Substitutions in a minibinder against a plant RNA polymerase subunit

The target is a DNA-directed RNA polymerase subunit, or one domain of it, from flowering plants (Mesangiospermae). The structures and binding effects described here all come from computation, not measurement.

Target sequence: MFIKVQLPWNVIIPCEHMDVKGLMLQKSIILRLMEDFTSKKATKELGYLLAVTTLDNIGEGRVRQQTGDVLFPVTFSCLTFKIFRGEVLEGTVHKVLRHGVFLRCGPIETIFLSAQKMPGYQHVPGESPMFISEKQSKIEKDVVVRFCVIGTKWVETEREFQAVVGLEGDYLGPVWS

Starting design: MSRRDWDMSLEELERFRLRWFDRRMERAFGRSGGEFRREWERLRREVVEEYAEMFRQLERDNR

Here is the predicted structure of the unmutated complex.
């Protein structure tokens, strides 16, 4: 699910960049915020950080004594992506195993659809393995699958969400894209 | 930051931020199905308006 959030961050402008004022300073703060945002990893509370949308407020700068750099407390709006139990989402198969498939959904790469959660599908081994139904519907690498999220887990060591999903329900399974 | 980033006009900065938004969304959802593409386009339209509003405010504050 896409989420709009407002965040307070501290943006540090190096002292060698502080010889500009007014509009140039505001531009520097925006550019530094975007650079800092690019390096941020997912968090349990916010999910995956996608993009900054607007800079809502720039607070008063505070000089750091050791370097002369200036810290600006900023408030900005951004988009995040988080996966929730009970959601219906689309993901692309990127790995096929005997016991299920792994899917990618946007920034989330560890989504497991167990064979036990694919009613009516049978595993076909080989160089290009797949799951196939009686109606000849195929779940294989690069296929888009509509699924329901059964459970999610935050894995701190990997700084990522992992999910388990299923096809039990109306309108779930491979989709034409 | 690159030297070019410091020399940008406001219009160049607006285009840079929109390209930055598009690259981040493409990286995350570029291989996703049509549902994510529609939501991405909706969010992109919102972002364009928010960028334009923010830059109008910056111009007013620095007249």
């Amino acid at each position: 699910m896409f989420i709009k959030v407002q965040l307070p961050w501290n943006v540090i402008i190096p002292c060698e960049h502080m010889d500009v004022k007014g509009l140039m300073l505001q531009k520097s703060i925006i550019l530094r915020l975007m650079e800092d945002f690019t390096s941020k990893k997912a968090t349990k509370e916010l999910g995956y950080l996608l993009a900054v949308t607007t800079l809502d407020n720039i607070g008063e700068g505070r000089v750091r004594q050791q370097t002369g750099d200036v810290l600006f407390p900023v408030t900005f709006s951004c988009l995040t992506f988080k996966i929730f139990r009970g959601e219906v989402l689309e993901g692309t198969v990127h790995k096929v195993l005997r016991h299920g498939v792994f899917l990618r959904c946007g920034p989330i790469e560890t989504i497991f659809l167990s064979a036990q959660k694919m009613p009516g599908y049978q595993h076909v081994p080989g160089e290009s393995p797949m799951f196939i139904s009686e109606k000849q519907s195929k779940i294989e690498k690069d296929v888009v699958v509509r699924f329901c999220v059964i459970g999610t887990k935050w894995v701190e060591t990997e700084r990522e969400f992992q999910a388990v999903v299923g096809l039990e329900g109306d309108y779930l399974g491979p989709v034409w894209s | 930051m690159s030297r070019r980033d410091w020399d940008m006009s406001l219009e160049e900065l607006e285009r840079f931020r929109l390209r930055w938004f598009d690259r981040r969304m493409e990286r995350a959802f570029g291989r996703s199905g049509g549902e994510f593409r529609r939501e991405w386009e909706r969010l992109r339209r919102e972002v364009v308006e928010e960028y334009a509003e923010m830059f109008r405010q910056l111009e007013r504050d620095n007249r």

The 63-residue binder has an opening loop and two helices. Its first helix runs from the target's helical Leu23, Leu31 and Met34 to a hydrophobic patch around target Phe2, Leu50 and Phe81. The second returns past target Glu90, Lys4 and Thr53. Each candidate carries substitutions in the reference, the best design so far, and is compared with it.

1. With tyrosine in place of Arg24, lysine in place of Phe36 and tyrosine in place of Glu50, the predicted outcome is a large loss. No reliable pose emerges. In the reference, Arg24 hydrogen-bonds to the backbone of target Leu49 and Leu50, Phe36 lies against target Phe2 and Phe81, and Glu50 pairs with target Lys4. All these interactions are disturbed together, so the blame cannot be divided. The starting design remains the reference.

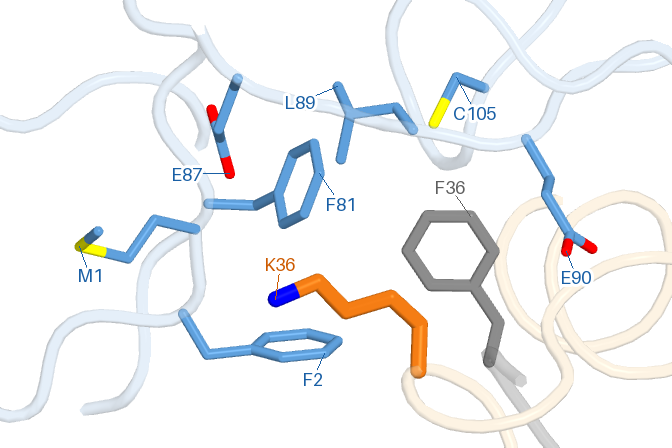
Lysine in place of Phe36 near target Phe2, Phe81 and Glu90, with the old side chain gray, the new one orange and target residues blue. Here and below, any dashes link polar atoms that lie close in one sampled model; the discussion ignores those that don't recur across predictions.

2. I'd call isoleucine in place of Val47 a loser for predicted binding. Either side chain rests on target Thr53, so the added carbon finds no new partner, while binder Leu43 loses touch with target Phe2. The extra bulk may nudge the second helix out of position. Valine stays.

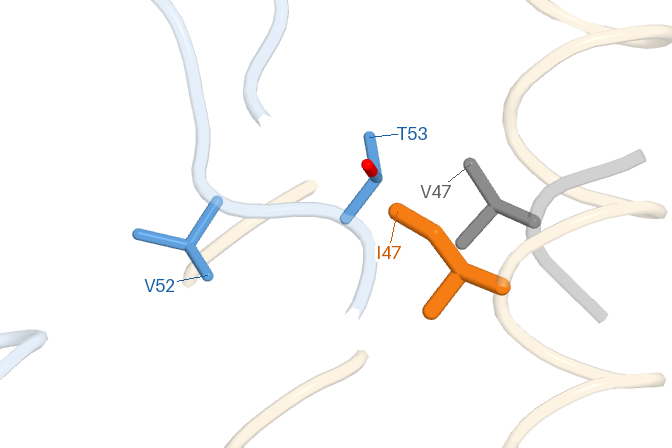
Isoleucine in place of Val47, beside target Val52 and Thr53.

3. Carrying asparagine in place of Phe36, the binder is about unchanged in predicted binding. The ring's packing against target Phe2, Phe81, Glu90 and Cys105 gives way to a hydrogen bond with the Glu90 backbone. That polar contact may compensate, suggesting that this position can work without a ring. With no gain, the reference keeps phenylalanine.

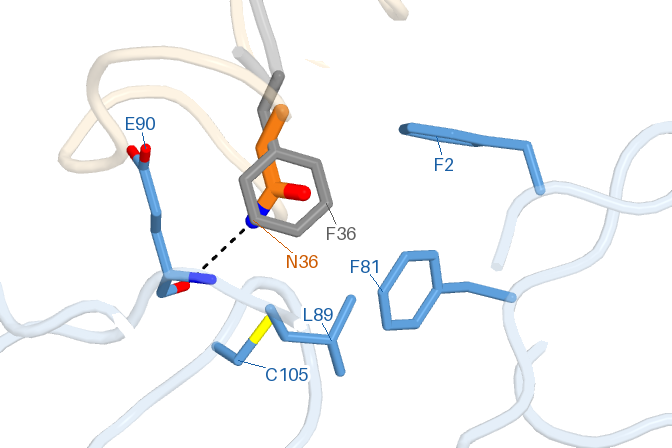
Asparagine in place of Phe36, among target Phe2, Phe81, Glu90 and Cys105.

4. Modeling suggests that, with proline in place of Asp5 and glutamine in place of Glu35, the binder gains affinity. Glu35 formed a salt bridge with target Arg146 but sat near the like charge of target Glu90. Neutral glutamine gives up the bridge, lies against target Leu89 and Glu90, and hydrogen-bonds to the Glu90 backbone. Pro5 has no lasting contact here, though it may stiffen the loop. Relief of repulsion is plausible, but neither substitution is tested alone. This candidate becomes the reference.

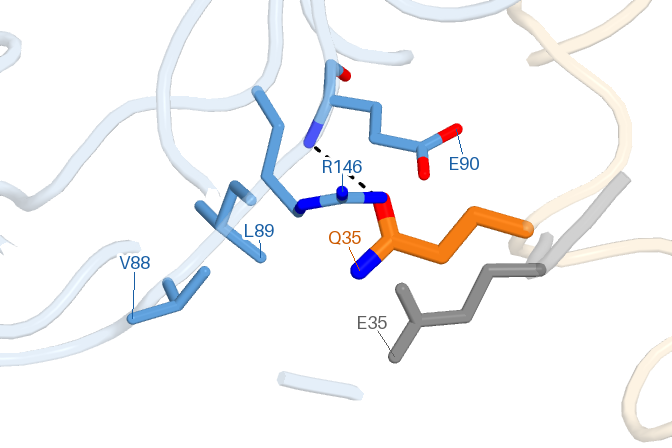
Glutamine in place of Glu35, near target Leu89, Glu90 and Arg146.

5. The computed outcome of leucine in place of Phe29 is essentially no change. Phenylalanine spans target Phe2, Leu50, Phe81, Gly106 and Pro107, whereas leucine reaches only Phe2. A smaller hydrophobic side chain apparently suffices, despite covering less of the patch. The reference retains Phe29.

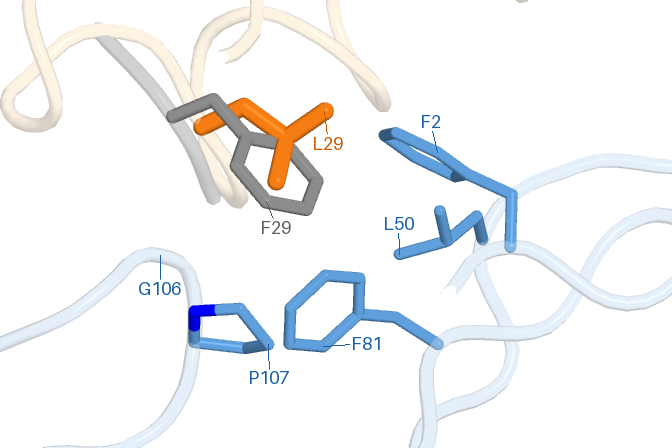
Leucine in place of Phe29, facing target Phe2, Leu50, Phe81 and Pro107.

6. Valine in place of Ala28 comes out a loser for predicted binding. It adds target Gly106 to alanine's contact with Pro107, but further back along the helix, binder Phe16 leaves target Met34 and binder Trp20 trades target Phe37 for Thr38. Branched valine suits helices less well than alanine and may also shift this one. It is not kept.

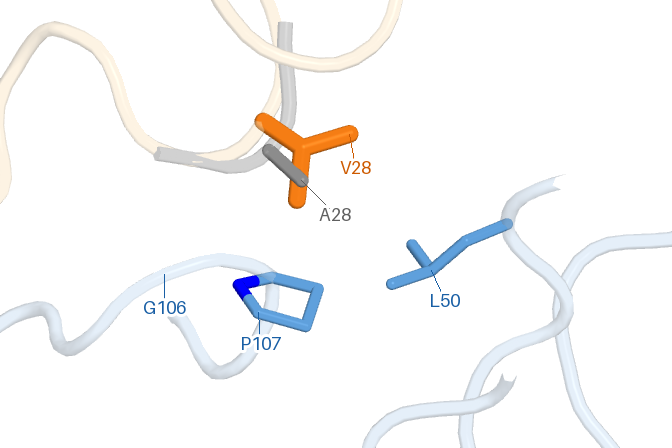
Valine in place of Ala28, next to target Gly106 and Pro107.

7. Carrying glutamine in place of Arg17, lysine in place of Arg24 and arginine in place of Glu39, the binder is predicted to bind about as well as the reference. Gln17 keeps target Met34 but loses Ile30 and a hydrogen bond to the Thr53 backbone, and Arg39 drops the contact with target Phe2. Lys24 still touches target Leu50 and bonds to the Leu49 backbone, so another long, positive donor seems able to cover much of arginine's role. None is carried forward.

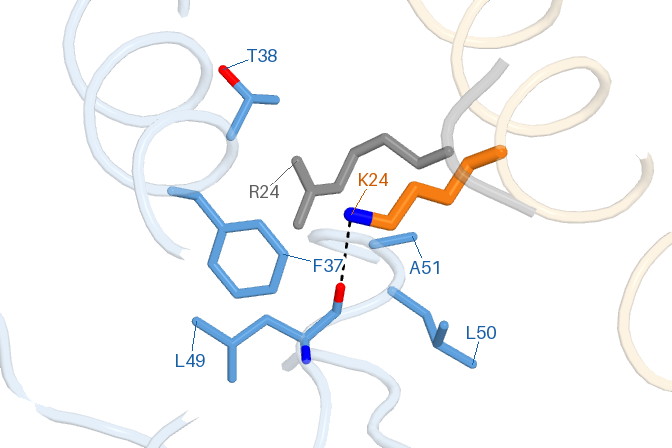
Lysine in place of Arg24, by target Phe37, Leu49 and Leu50.

8. With lysine in place of Phe29 and tyrosine in place of Phe36, the modeled binder loses much of its affinity. Lys29 makes no lasting contact with the patch the ring covered. Tyr36 keeps target Phe2 and Phe81 and reaches toward the vacated Gly106 and Pro107, leaving Leu89 and Cys105. A charge is probably ill-suited to this greasy surface, though tyrosine may share the blame. Both are discarded.

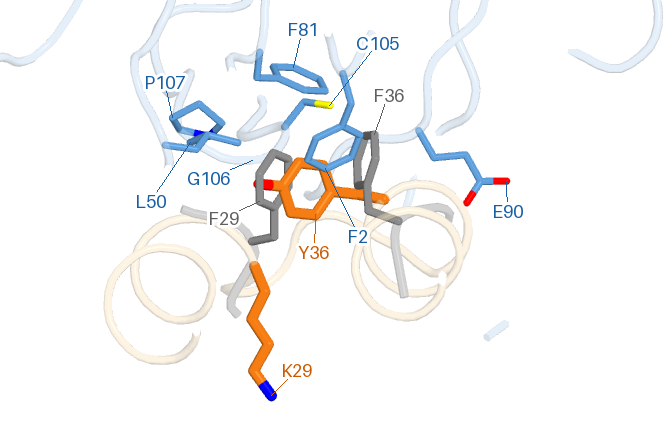
Tyrosine in place of Phe36 and lysine in place of Phe29, around target Phe2, Phe81 and Pro107.

9. For tryptophan in place of Phe29 with leucine in place of Phe36, the predicted outcome is a large loss. Trp29 retains most of the old contacts but misses target Leu50, while Leu36 leaves target Phe2 and Phe81 and only grazes Leu89 and Cys105. The larger ring may fit poorly, and leucine cannot offer the hydrogen bond that asparagine did. The reference stands.

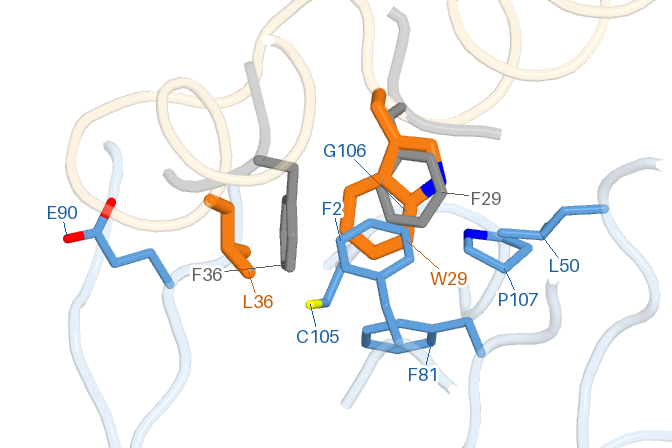
Tryptophan in place of Phe29 and leucine in place of Phe36, near target Phe2, Leu50, Phe81 and Cys105.

10. I'd call tyrosine in place of Met1, glutamine in place of Met8 and leucine in place of Arg24 a heavy loser for predicted binding. The complex has no dependable pose. Met1 had no stable contact to lose, but Met8 lay against target Leu31, and leucine's side chain cannot reproduce Arg24's hydrogen bonds to the target backbone. Either loss could matter, and the set is dropped.

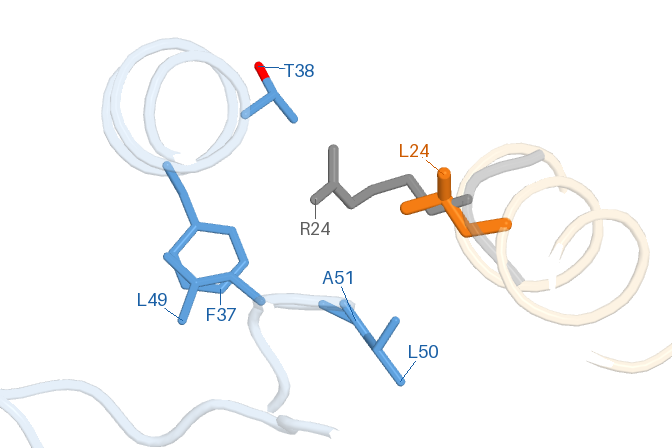
Leucine in place of Arg24, near target Phe37, Leu49 and Leu50.

11. Carrying phenylalanine in place of Trp6, the binder is about level with the reference in computed binding. Tryptophan rests on target His17, whereas phenylalanine just brushes target Met24, Lys27 and Ser28. The His17 contact therefore looks dispensable, at least while this loop position stays aromatic. Trp6 remains.

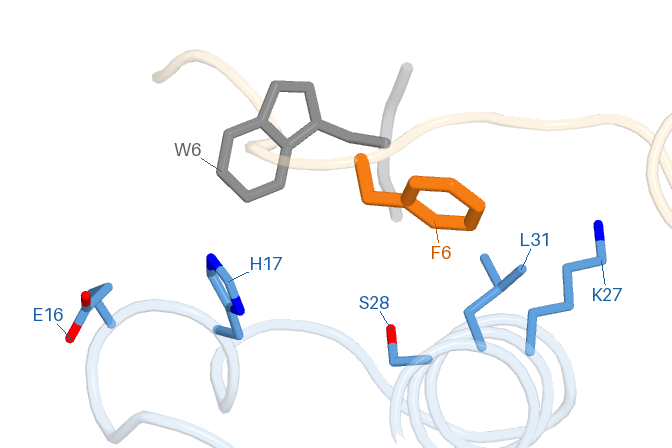
Phenylalanine in place of Trp6, near target His17, Lys27 and Ser28.

12. Modeling suggests that, with glutamate in place of Arg4 and tyrosine in place of Phe29, the binder loses affinity. Neither residue at position 4 holds onto the target, and Tyr29 touches the same residues as phenylalanine, so these contacts do not explain the decline. A hydroxyl in the hydrophobic patch or the loop's reversed charge could be responsible. Neither substitution is kept.

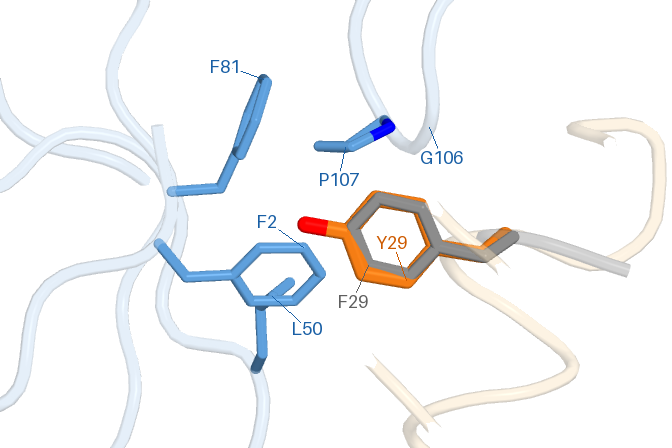
Tyrosine in place of Phe29, against target Phe2, Leu50, Phe81 and Pro107.

13. The predicted outcome of glutamine in place of Met25 and alanine in place of Met54 is a large loss. No trustworthy pose is found. Met25 nestled among target Phe2, Leu50 and Leu79, while Met54 only skimmed target Gln26. A polar amide in that hydrophobic cluster is the likelier problem, although it is not isolated. Both methionines stay.

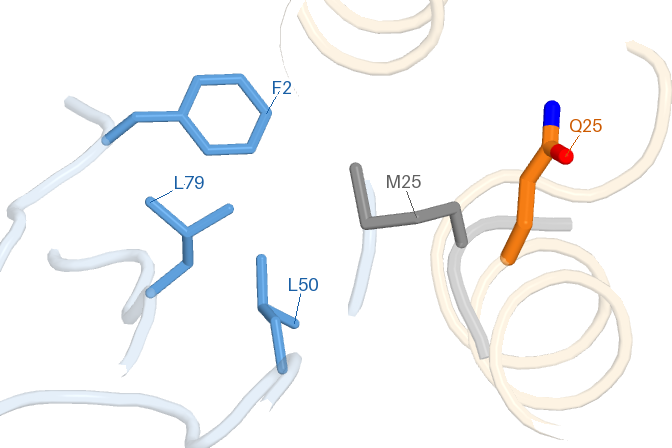
Glutamine in place of Met25, by target Phe2, Leu50 and Leu79.

14. Tyrosine in place of Leu10, arginine in place of Leu13 and proline in place of Glu50 make a heavy loser for predicted binding. The pose is again uncertain. The leucines covered the target helix, Leu10 at Leu23 and Leu13 at Lys27, Ile30 and Leu31. Arginine would bring positive charge near target Lys27, tyrosine adds bulk, and proline could break the binder's second helix. Any of these might be enough, and the reference is unchanged.

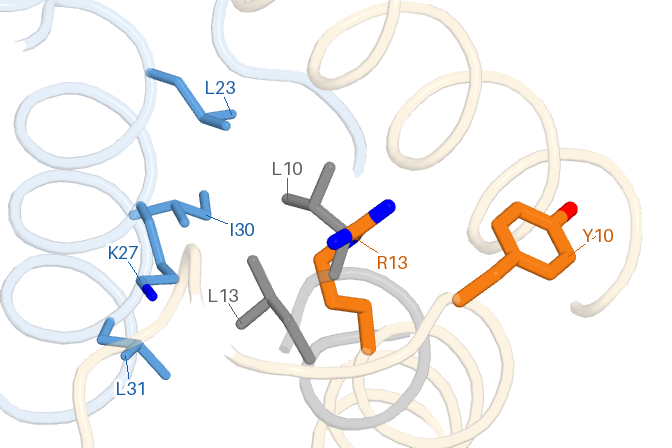
Arginine in place of Leu13 and tyrosine in place of Leu10, laid onto the earlier design's pose beside target Leu23, Lys27, Ile30 and Leu31.

15. Carrying histidine in place of Trp20, the binder is improved in predicted binding. Tryptophan touched target Met34, Phe37, Ala51 and Val52 and hydrogen-bonded to Thr38. Histidine keeps only Met34, and binder Arg24 shifts from target Phe37 to Thr38. These sparser contacts do not account for the gain, though the smaller ring may let the helix settle more comfortably. This candidate becomes the reference.

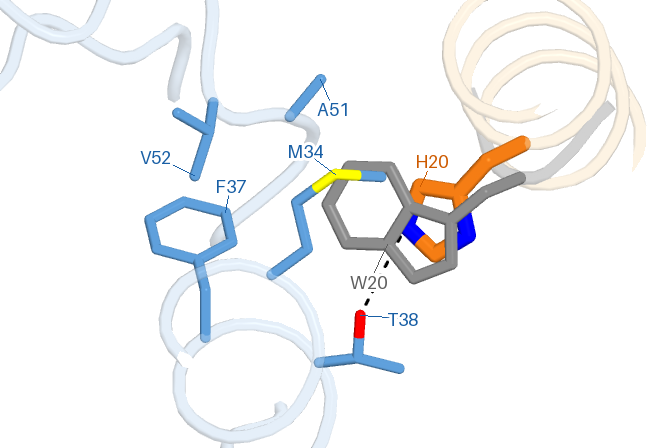
Histidine in place of Trp20, near target Met34, Phe37, Thr38 and Val52.

16. With valine in place of Phe16, methionine in place of Phe21 and leucine in place of Glu46, the modeled binder loses affinity sharply. Val16 no longer reaches target Leu31 and hardly meets Met34. Met21 keeps target Ala51 but loses Leu79, and Leu46 gives up a faint contact with target Lys4. Thinner hydrophobic packing along the first helix is a reasonable explanation, and the set is rejected.

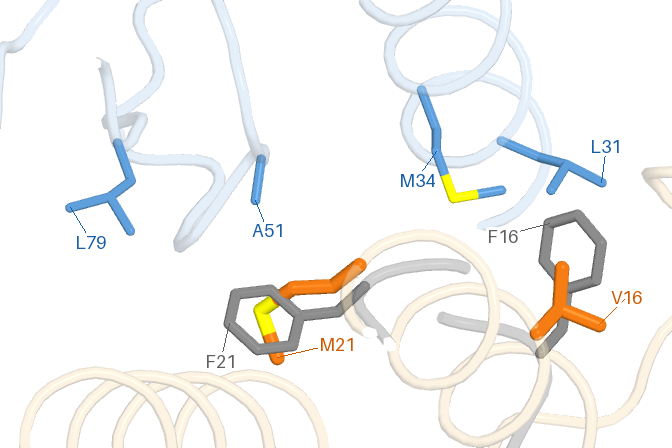
Methionine in place of Phe21 and valine in place of Phe16, with target Leu31, Met34, Ala51 and Leu79.

17. The computed outcome of glutamate in place of Trp6 is a large loss. The side chain moves from target His17 to Met24, and binder Tyr51 loses its packing on target Thr53. Since phenylalanine was tolerated without the His17 contact, the cost more likely comes from removing an aromatic ring or adding negative charge. Tryptophan is retained.

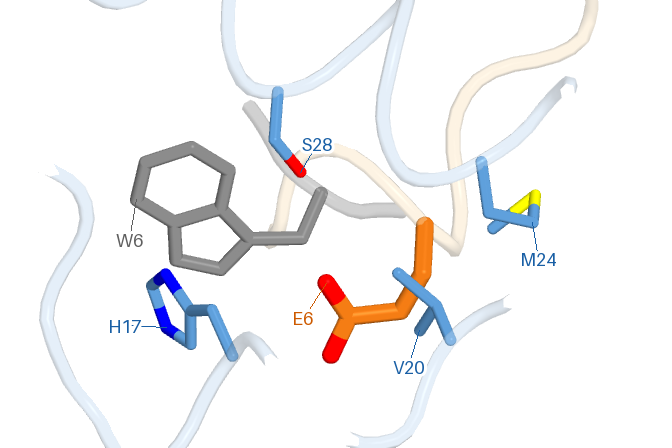
Glutamate in place of Trp6, near target His17, Met24 and Ser28.

18. I'd call methionine in place of Arg17, asparagine in place of Glu50 and histidine in place of Asn62 a winner for predicted binding. Met17 gives up a hydrogen bond to the target Thr53 backbone but keeps Ile30 and Met34, nonpolar partners that suit it. Asn50 touches target Thr54 as glutamate did. His62 trades a hydrogen bond to the target Leu23 backbone for broader packing over Gly22, Leu23 and Gln26. The credit cannot be separated, and all three enter the reference.

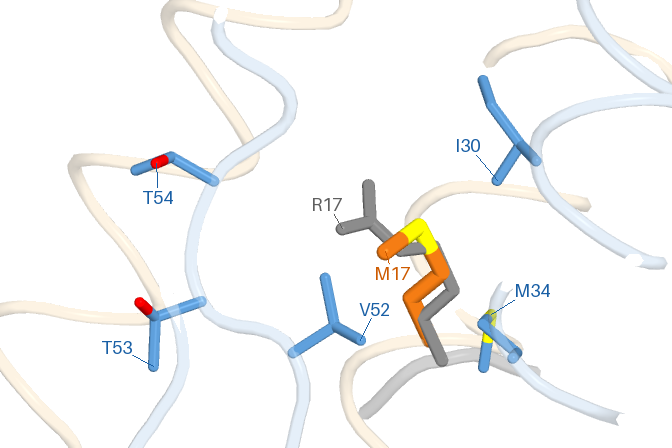
Methionine in place of Arg17, beside target Ile30, Met34 and Thr53.

19. Carrying valine in place of Met1 and aspartate in place of Glu59, the binder is about unchanged in predicted binding. Met1 only grazed target Glu35, and Val1 has no persistent contact. Position 59 stays clear of the target with either acid. Both sites seem peripheral, and the reference is kept.

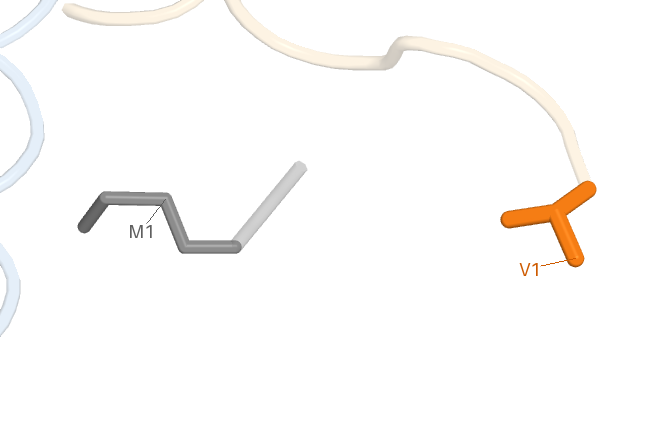
Valine in place of Met1, with the old binder laid onto the new pose and no target residue close enough to draw.

The best design overall is candidate 18, which adds Pro5, Met17, His20, Gln35, Asn50 and His62 in place of the starting residues. It is predicted to bind far better than the starting design, with a confidently modeled interface.

Final design: MSRRPWDMSLEELERFMLRHFDRRMERAFGRSGGQFRREWERLRREVVENYAEMFRQLERDHR

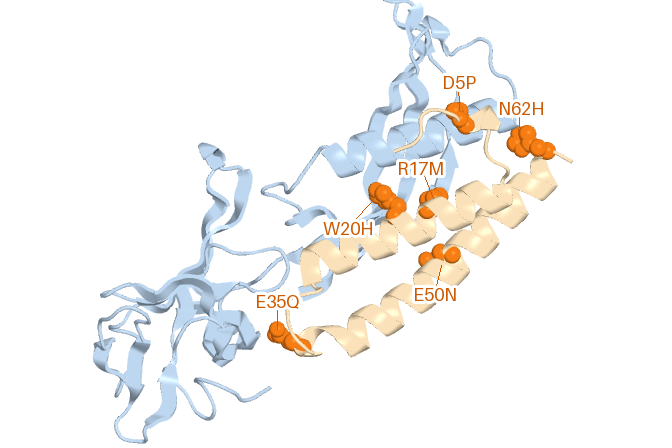
The whole final complex, with the target pale blue, the binder pale orange and side chains that differ from the start as orange spheres.

The predictions favor a hydrophobic face along the binder's first helix. Leu10, Leu13, Phe16 and Met17 cover the target helix from Leu23 to Met34, while Phe21, Met25 and Phe29 cover the strands around target Ala51, Leu79 and Phe2. Position 29 accepts phenylalanine or leucine, and position 24 appears to suit arginine or lysine, which can bond to the target backbone. Much of this evidence comes from grouped substitutions.

Single substitutions favor an aromatic ring at 6, histidine over tryptophan at 20, alanine over valine at 28 and valine over isoleucine at 47, with either phenylalanine or asparagine at 36. Neutral Gln35 beside target Glu90, Asn50 at target Thr54 and His62 over target Leu23 are favored as members of their sets. The predictions argue against glutamate at 6 and extra bulk at 28 or 47 and, less directly, against polar or charged side chains at 13, 25 and 29, removal of the hydrogen-bond donor at 24, and proline within the second helix.